# Substitutions in a minibinder against an Mrr domain-containing protein

The target was the restriction endonuclease type IV Mrr domain-containing protein from *Butyricimonas*.

Target sequence: MDVNEKIVECWLNNCKEMFTMSDVVYDKYFSAIDLLAVGLKGESGIEVWDIEVKFKSKIIISDTDRKQNGYRYIRQQLVSDDRDKRVREIVASSDCEIKKVLITTRHFLSRKKATYWEERFRKDGITLYFFDDIIVELREHAKGLNKSNDDILQVLRLLDHLSI

Starting binder sequence: MTEREQIEAVKARIDRVIDGDSRNARKLLRFIYRVLQDKRDGDVEPEYAGVSVADLAQMVDIVERMDAQQNQ

In silico complex, binder last:
Amino acid sequence: MDVNEKIVECWLNNCKEMFTMSDVVYDKYFSAIDLLAVGLKGESGIEVWDIEVKFKSKIIISDTDRKQNGYRYIRQQLVSDDRDKRVREIVASSDCEIKKVLITTRHFLSRKKATYWEERFRKDGITLYFFDDIIVELREHAKGLNKSNDDILQVLRLLDHLSI
Amino acid sequence: MTEREQIEAVKARIDRVIDGDSRNARKLLRFIYRVLQDKRDGDVEPEYAGVSVADLAQMVDIVERMDAQQNQ
């Protein structure tokens, strides 16, 4: 699991109070879910998130099927019957609602065309969260800690102490 | 079985799971434990008042299943 996925897992565990499982294989080609998360959502009961993490520092999303940055690739990956089947097997529920989540940066969505891409993802049932906001939440969470066992939170505590 | 007895049974299950080395699950399980305590004591936050003890037990089942798979 890479550092970007560890940051997201830290946020899910500490800010969203969710339990996470990483690199969940779901088909015969060994495709994998980056993160599967479960938690409680008020009166809705059980909440399940199926998550892809995409951090690209130098390229932006395109209307292609390219693995690196293609909207169609991301959609095909997240909205997959095999993937839903695997999630339902793991949580032992054939009828649970699965929230499809993409976590990326605002830069990846092209700040000029952000509204267009947000609408396309929303229309396809994919919820967006941004590292831009996640880091802010994690930094606020880290301010309330005396110490932490989590490496990400410890780095953030240090940055706060140094006023960076 | 009374609701209070059901609550204590689920809390005991959580205690056993937490005794395992499941650092990732501890935050969620401790949160469920607090909701169970609050239900027992009549202090539950309104947003969780509709969440049944059975739903909370099911969440513990899901966490145990996922934790077992992740540790393989």
């Amino acid at each position: 699991m890479d550092v970007n996925e560890k940051i997201v897992e830290c946020w899910l565990n500490n800010c969203k109070e969710m339990f996470t499982m990483s690199d969940v294989v779901y088909d015969k080609y060994f495709s994998a879910i980056d993160l599967l998360a479960v938690g409680l959502k008020g009166e809705s009961g059980i909440e399940v998130w199926d998550i892809e993490v995409k951090f690209k520092s130098k390229i932006i999303i395109s209307d292609t099927d390219r693995k690196q940055n293609g909207y169609r690739y991301i959609r095909q990956q997240l909205v997959s019957d095999d993937r839903d089947k695997r999630v339902r097997e793991i949580v032992a529920s054939s009828d649970c609602e699965i929230k499809k989540v993409l976590i990326t940066t605002r830069h990846f969505l092209s700040r000029k065309k952000a509204t267009y891409w947000e609408e396309r993802f929303r229309k396809d049932g994919i919820t967006l969260y941004f590292f831009d906001d996640i880091i802010v939440e994690l930094r606020e969470h880290a301010k309330g800690l005396n110490k932490s066992n989590d490496d990400i939170l410890q780095v953030l505590r240090l940055l706060d102490h140094l006023s960076i | 079985m009374t609701e209070r007895e059901q609550i204590e049974a689920v809390k005991a299950r959580i205690d056993r799971v937490i005794d395992g080395d499941s650092r990732n699950a501890r935050k969620l399980l401790r949160f469920i434990y607090r909701v169970l305590q609050d239900k027992r004591d009549g202090d539950v936050e309104p947003e969780y008042a509709g969440v049944s003890v059975a739903d909370l037990a099911q969440m513990v089942d899901i966490v145990e299943r996922m934790d077992a798979q992740q540790n393989q």

All structures and binding outcomes described here were predicted by computation, and none was measured in an assay.

## Design 1

The starting binder, the initial reference, received glutamate in place of Lys27 (helix 2) and asparagine in place of Gln70 (helix 3). Lys27 had hydrogen-bonded to target Asn14, and Gln70 had touched target Met21. Due to these substitutions, the predicted interaction was undermined. No reliable bound arrangement emerged, and neither substitution could be blamed individually.

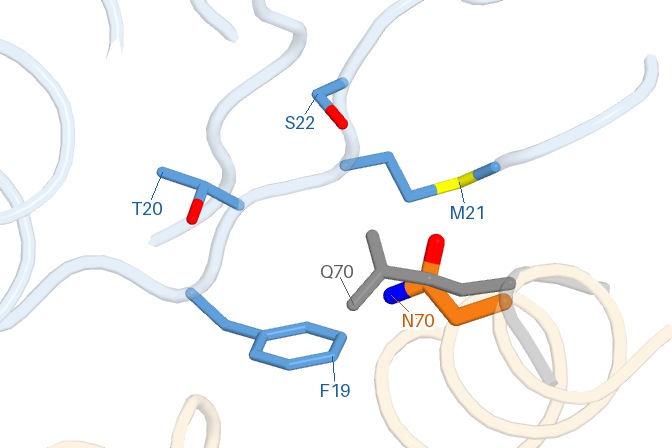
Asparagine (orange) in place of binder Gln70 (gray), with target Phe19, Thr20, Met21 and Ser22 (blue). In every panel, a dashed line is a polar contact in that particular model; the description keeps to bonds found in a majority of the models.

## Design 2

Leucine was introduced in place of Gln69, a helix 3 residue lying against target Ile90. With this substitution in the binder, predicted binding improved, and the design became the reference. Leu69 still met Ile90, probably suiting that hydrophobic side chain better than a polar amide had.

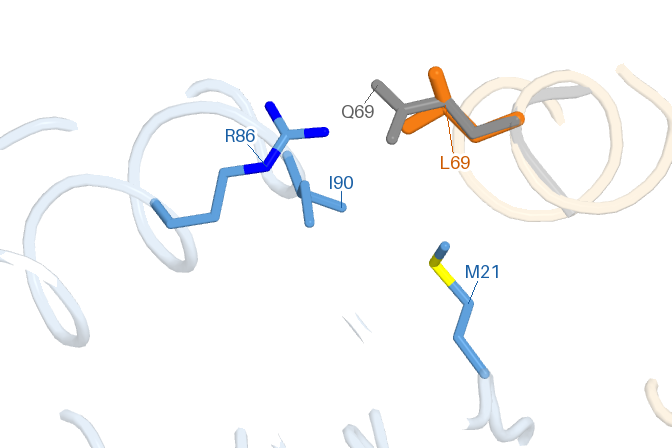
Leucine in place of binder Gln69, with target Met21, Arg86 and Ile90.

## Design 3

This design carried serine in place of Glu47, a loop residue whose backbone hydrogen-bonded to that of target Glu43, and glutamate in place of Val63, which touched target Phe19 from helix 3. The sequence containing both was predicted to bind about as tightly as the reference, which was retained. Ser47 only grazed target Gly42, while Glu63 stayed against Phe19. New contacts from binder Leu29 and Ile32 to Phe19 may have offset the lost bond.

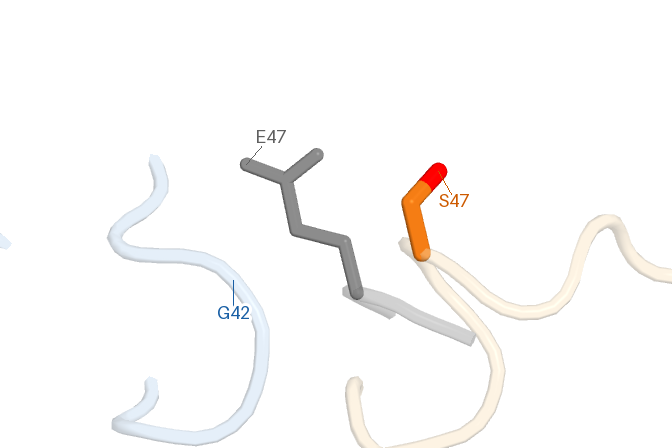
Serine in place of binder Glu47, with target Gly42.

## Design 4

Tyrosine was introduced in place of both Ala25 (helix 2) and Met66 (helix 3). Both had touched target Phe19, and Met66 also reached target Met21, Leu36 and Val38. Due to this pair, the modelled interaction was severely undermined. The binder could not be placed with confidence, possibly because the space around Phe19 could not accommodate two added rings.

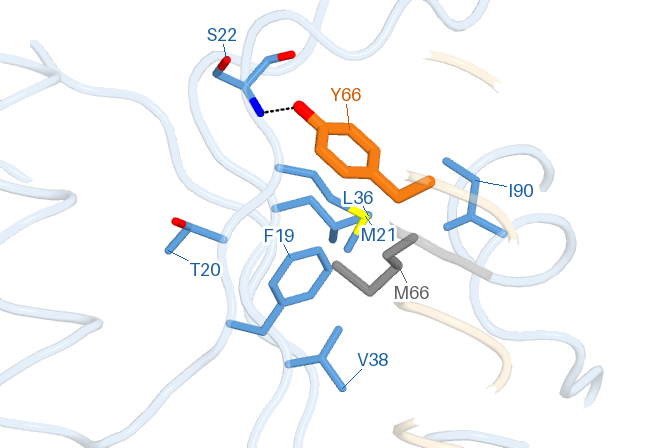
Tyrosine in place of binder Met66, with target Phe19, Met21, Leu36 and Val38.

## Design 5

Helix 3 received phenylalanine in place of Leu56, which rested on target Leu40. When this substitution was introduced, predicted binding weakened. Phe56 kept that contact, but binder Leu28 left target Val38 and Gly39, and binder Asn24 lost its bond to the backbone of target Thr20. The larger ring may have displaced helix 2.

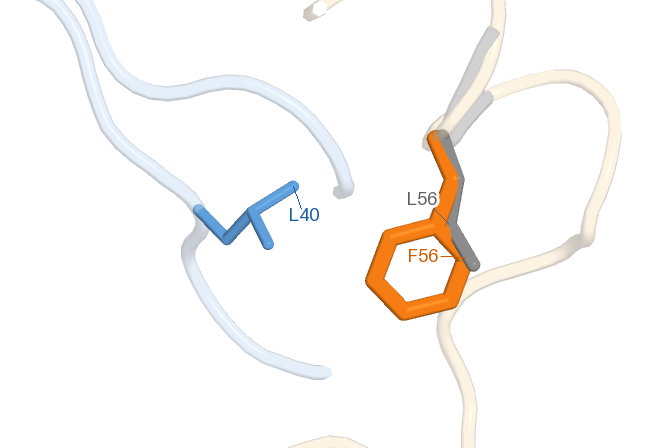
Phenylalanine in place of binder Leu56, with target Leu40.

## Design 6

Valine was put in place of Met66, which spanned target Phe19, Met21, Leu36 and Val38. The sequence containing Val66 was predicted to bind far more loosely than the reference. Valine touched Phe19 and Met21 but not Leu36 or Val38, suggesting that this patch of target strands required length as well as hydrophobicity.

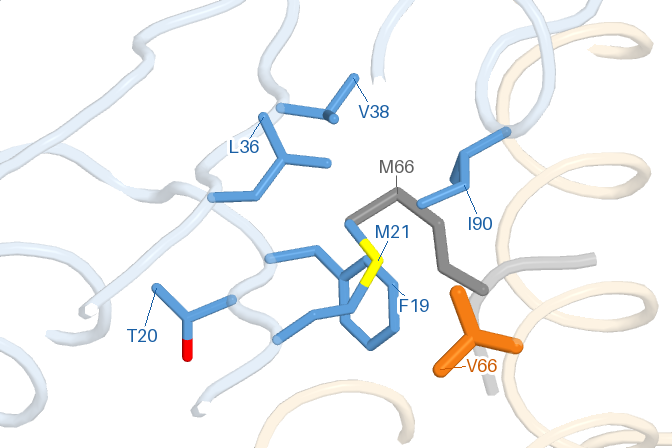
Valine in place of binder Met66, with target Phe19, Met21, Leu36 and Val38.

## Design 7

The binder received tyrosine in place of Asn24 (helix 2) and glutamate in place of Arg65 (helix 3). Asn24 had touched target Phe19 and hydrogen-bonded to target Thr20, while Arg65 had bonded to the target backbone at Ile90 and Val91. Due to these substitutions, the computed interaction was greatly weakened. No dependable complex was obtained. Glutamate cannot replace arginine as a hydrogen-bond donor, but its effect was not separated from the tyrosine's.

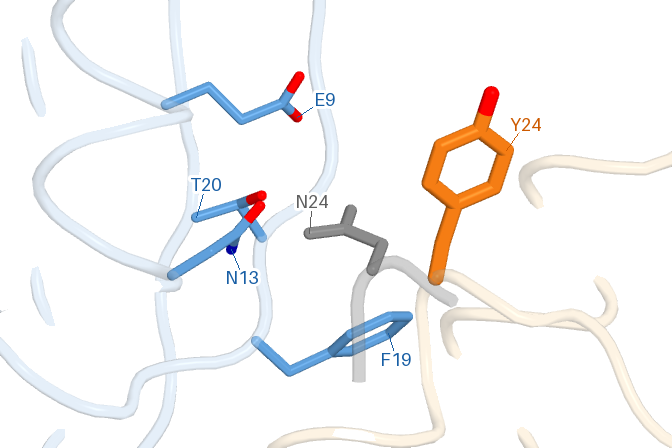
Tyrosine in place of binder Asn24, with target Glu9, Asn13, Phe19 and Thr20.

## Design 8

Valine was introduced in place of Gln58, which contacted target Ile46 from helix 3. With valine in the binder, predicted binding declined. Val58 retained Ile46 and added target Ser93 and Ser94, so its own contacts did not explain the result. The low helix propensity of valine may have contributed.

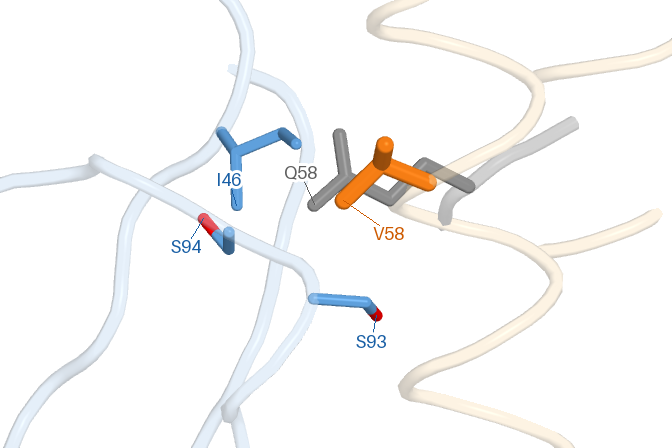
Valine in place of binder Gln58, with target Ile46, Ser93 and Ser94.

## Design 9

The binder loop received glutamine in place of Glu47, the backbone partner of target Glu43. The sequence containing Gln47 was predicted to bind more loosely. The backbone bond disappeared, leaving only glancing contact with target Gly42 and Glu43. Design 3 had lost the same bond without net cost, so this was at most a partial explanation.

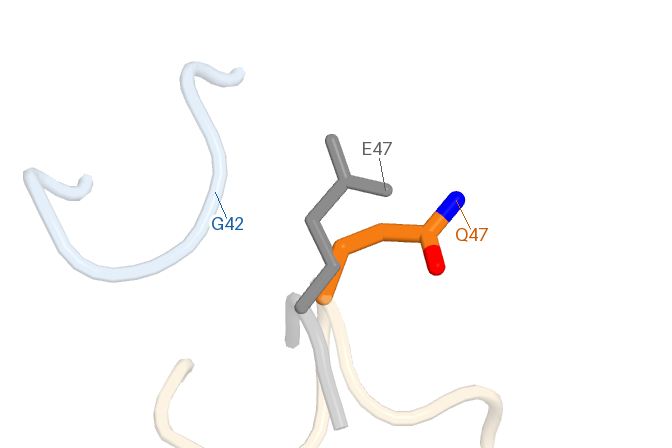
Glutamine in place of binder Glu47, with target Gly42.

## Design 10

Methionine was put in place of Leu28, a helix 2 residue lying on target Val38 and Gly39. Due to this substitution, the predicted interaction was strongly reinforced, and the design became the reference. Met28 lay instead against target Met18 and Phe19. Binder Lys27 gained a hydrogen bond to the backbone of target Asn13, and binder Val51 and Met59 gained contact with target Leu40. The longer, unbranched side chain may have let the helices settle more favorably.

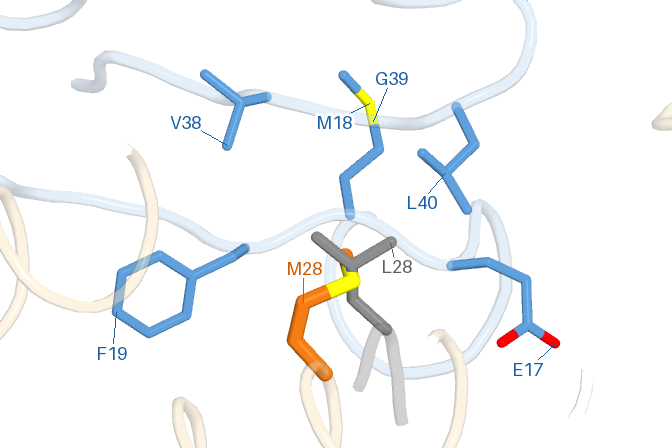
Methionine in place of binder Leu28, with target Met18, Phe19, Val38 and Gly39.

## Design 11

Helix 2 received phenylalanine in place of Ala25, which sat against target Phe19. Once this substitution was introduced, modelled binding weakened. Phe25 touched the same residue and gained no other partner. Together with design 4, this suggested that the position had little room for a ring.

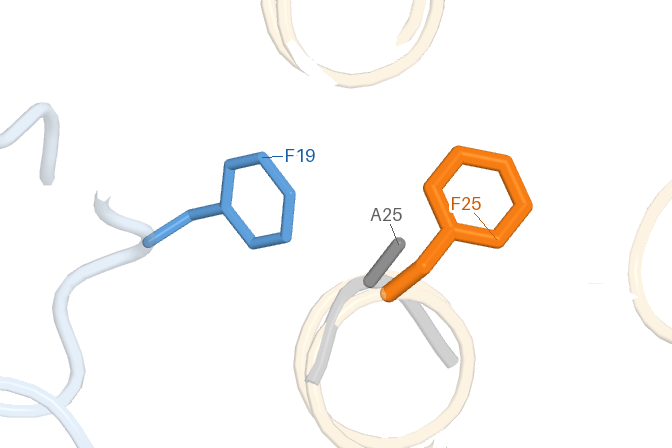
Phenylalanine in place of binder Ala25, with target Phe19.

## Design 12

Helix 3 carried alanine in place of Met59 and arginine in place of Met66. Met59 had covered target Val38, Gly39, Leu40 and Ile46, and Met66 target Phe19 to Met21, Leu36 and Val38. The sequence containing both was predicted to bind less tightly. Ala59 scarcely reached Leu40 and Ile46, while Arg66 lost Leu36 and Val38 and approached target Arg86. Lost packing and charge repulsion were both plausible causes.

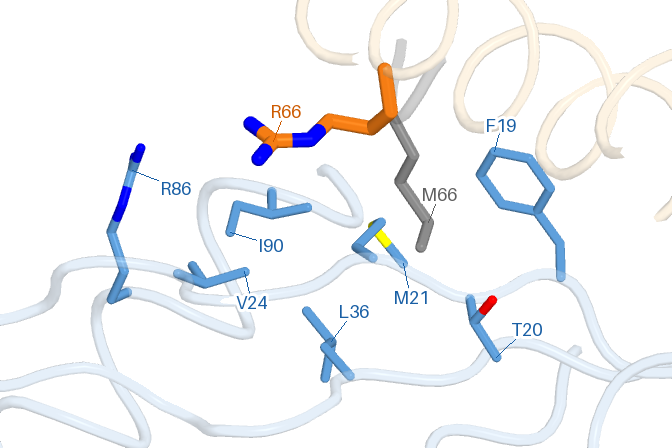
Arginine in place of binder Met66, with target Phe19, Met21, Arg86 and Ile90.

## Design 13

Glutamine was introduced in place of Asp21, a loop residue without persistent target contact, and leucine in place of Phe31, which touched target Glu17 and Leu40 from helix 2. Due to this pair, the computed interaction was reinforced, and the design became the reference. Gln21 remained free of the target, while Leu31 kept only Leu40, which binder Met28 and Ile32 now also reached. The smaller side chain may have allowed closer packing, although neither substitution was tested alone.

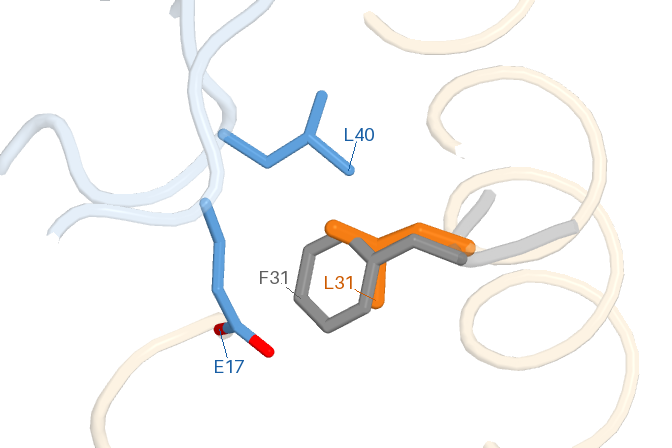
Leucine in place of binder Phe31, with target Glu17 and Leu40.

## Design 14

Phenylalanine was put in place of Asp67, a helix 3 residue touching target Phe19. With this substitution in the binder, predicted binding stayed about the same, and the reference was kept. Phe67 only brushed Phe19, so the ring was apparently poorly placed to bury more surface.

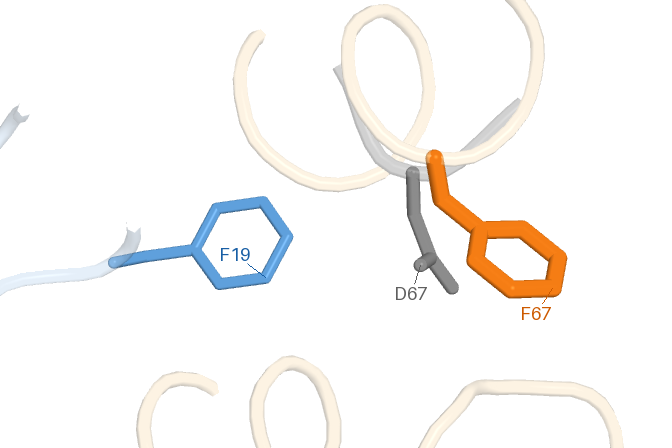
Phenylalanine in place of binder Asp67, with target Phe19.

## Design 15

The binder received phenylalanine in place of Met28, which contacted target Met18, Phe19 and Leu40. The sequence containing Phe28 bound with essentially unchanged predicted tightness and was not carried forward. The ring kept those partners and added target Glu17 and Gly39, but binder Lys27 and Gln70 lost hydrogen bonds to the target backbone, perhaps cancelling the gain.

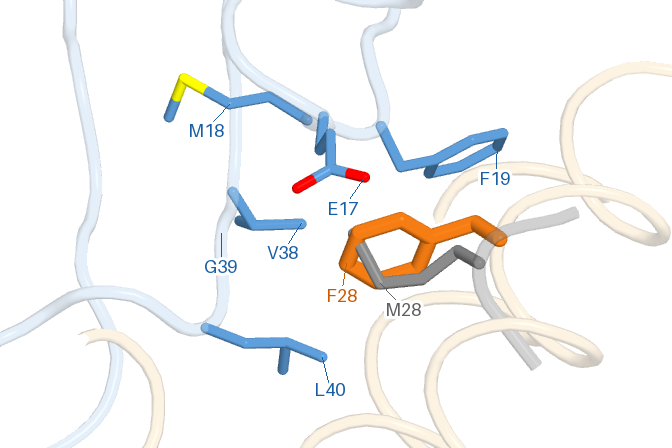
Phenylalanine in place of binder Met28, with target Glu17, Met18, Phe19, Gly39 and Leu40.

## Design 16

Methionine was introduced in place of Ile32, which met target Leu40 from helix 2. The modelled interaction was essentially undisturbed by this substitution, and the reference stood. Met32 made the same contact, suggesting that either hydrophobic side chain sufficed.

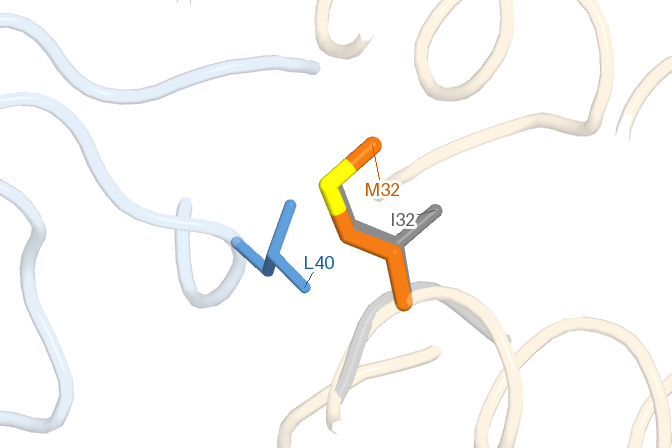
Methionine in place of binder Ile32, with target Leu40.

## Design 17

Helix 2 carried threonine in place of Lys27, which hydrogen-bonded to target Asn14 and the backbone of target Asn13, and tryptophan in place of Leu31, which touched target Leu40. When both were introduced, predicted binding weakened. Thr27 made no lasting contact, and Trp31 lay against target Glu17 instead of Leu40. Either the short reach of threonine or the bulk of tryptophan could have been responsible.

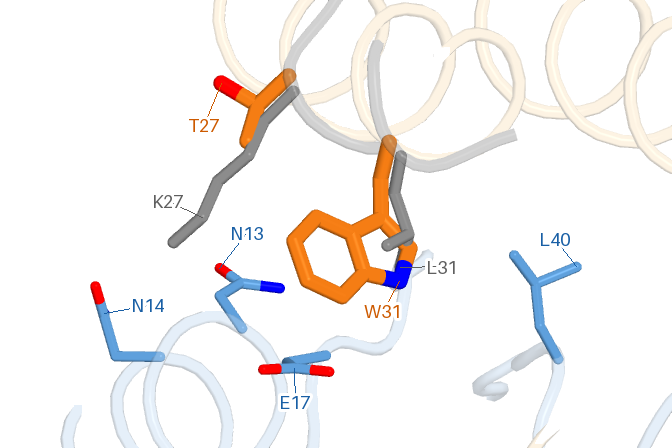
Threonine in place of binder Lys27 and tryptophan in place of binder Leu31, with target Asn13, Asn14, Glu17 and Leu40.

## Design 18

Lysine was put in place of Asn24, which hydrogen-bonded to target Asn13 and touched target Phe19, and valine in place of Glu64, a helix 3 residue with no stable target partner. The sequence containing both was predicted to bind about as tightly as the reference and was not adopted. Lys24 kept Phe19, formed a salt bridge with target Glu9 and bonded to the backbone of target Thr20, while Val64 stayed unengaged. One set of polar contacts seemed to have replaced another of similar value.

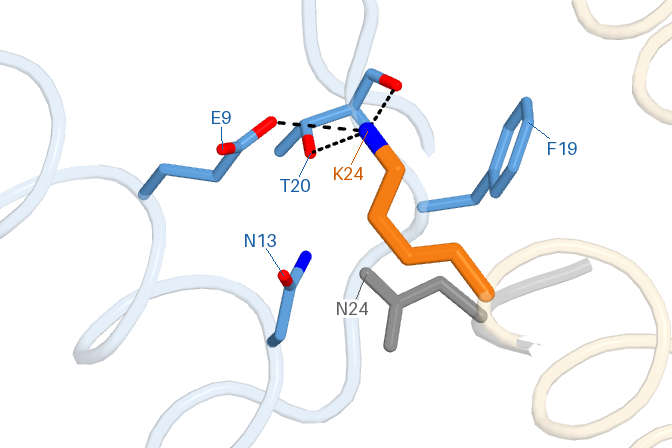
Lysine in place of binder Asn24, with target Glu9, Asn13, Phe19 and Thr20.

## Design 19

Helix 3 received phenylalanine in place of Met59, which covered target Val38, Gly39, Leu40 and Ile46. Due to this substitution, the predicted interaction was undermined. Phe59 kept the same partners, but binder Asn24 and Lys27 lost their bonds to target Asn13, and binder Met28 left Leu40. The rigid ring may have pushed helix 2 out of position.

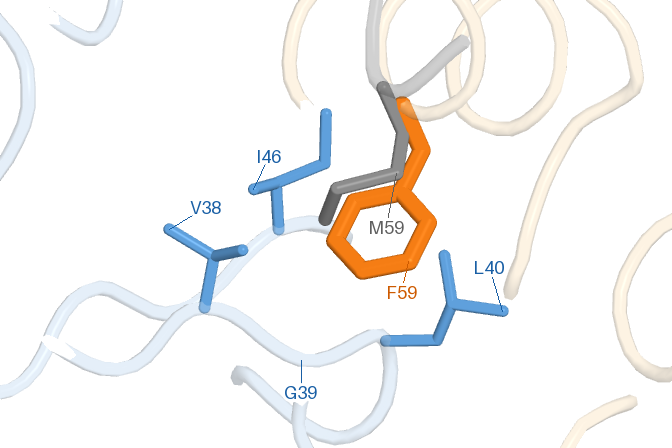
Phenylalanine in place of binder Met59, with target Val38, Gly39, Leu40 and Ile46.

## Final sequence and preferences of the target

Design 13 was the best overall, with predicted binding far better than that of the starting binder. It carried glutamine in place of Asp21, methionine in place of Leu28, leucine in place of Phe31 and leucine in place of Gln69.

Final binder sequence: MTEREQIEAVKARIDRVIDGQSRNARKMLRLIYRVLQDKRDGDVEPEYAGVSVADLAQMVDIVERMDALQNQ

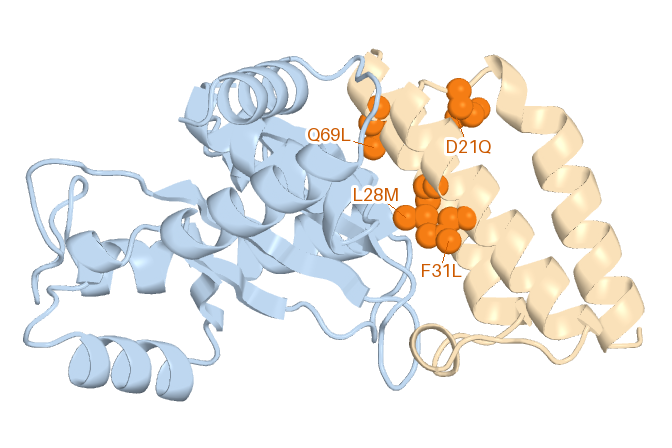
The final complex, with the target in pale blue, the binder in pale orange and side chains that differ from the start as orange spheres.

The predictions favored a hydrophobic face on binder helices 2 and 3, covering target Phe19, Met21, Leu36, Val38, Leu40 and Ile46. Long, flexible methionines suited binder positions 28, 59 and 66, with phenylalanine an equal alternative at 28. Around them, the favored binder residues were a small alanine at 25, leucine at 56, isoleucine or methionine at 32, and leucine at 69 against target Ile90. Leucine at 31 was also favored, although only tested together with glutamine at 21.

At the rim, the favored designs kept hydrogen-bond donors: asparagine or lysine at binder position 24, Lys27 facing target Asn13 and Asn14, and Arg65 facing the backbone of target Ile90. The evidence for these came from paired substitutions.

The predictions disfavored phenylalanine at binder positions 25, 56 and 59, valine at 58, glutamine at 47 and, most strongly among single substitutions, shortening Met66 to valine. Paired substitutions also argued against tyrosine or arginine at 66, alanine at 59 and tryptophan at 31. Overall, they favored side chains able to reach and conform to the target's hydrophobic surface over those that simply added bulk.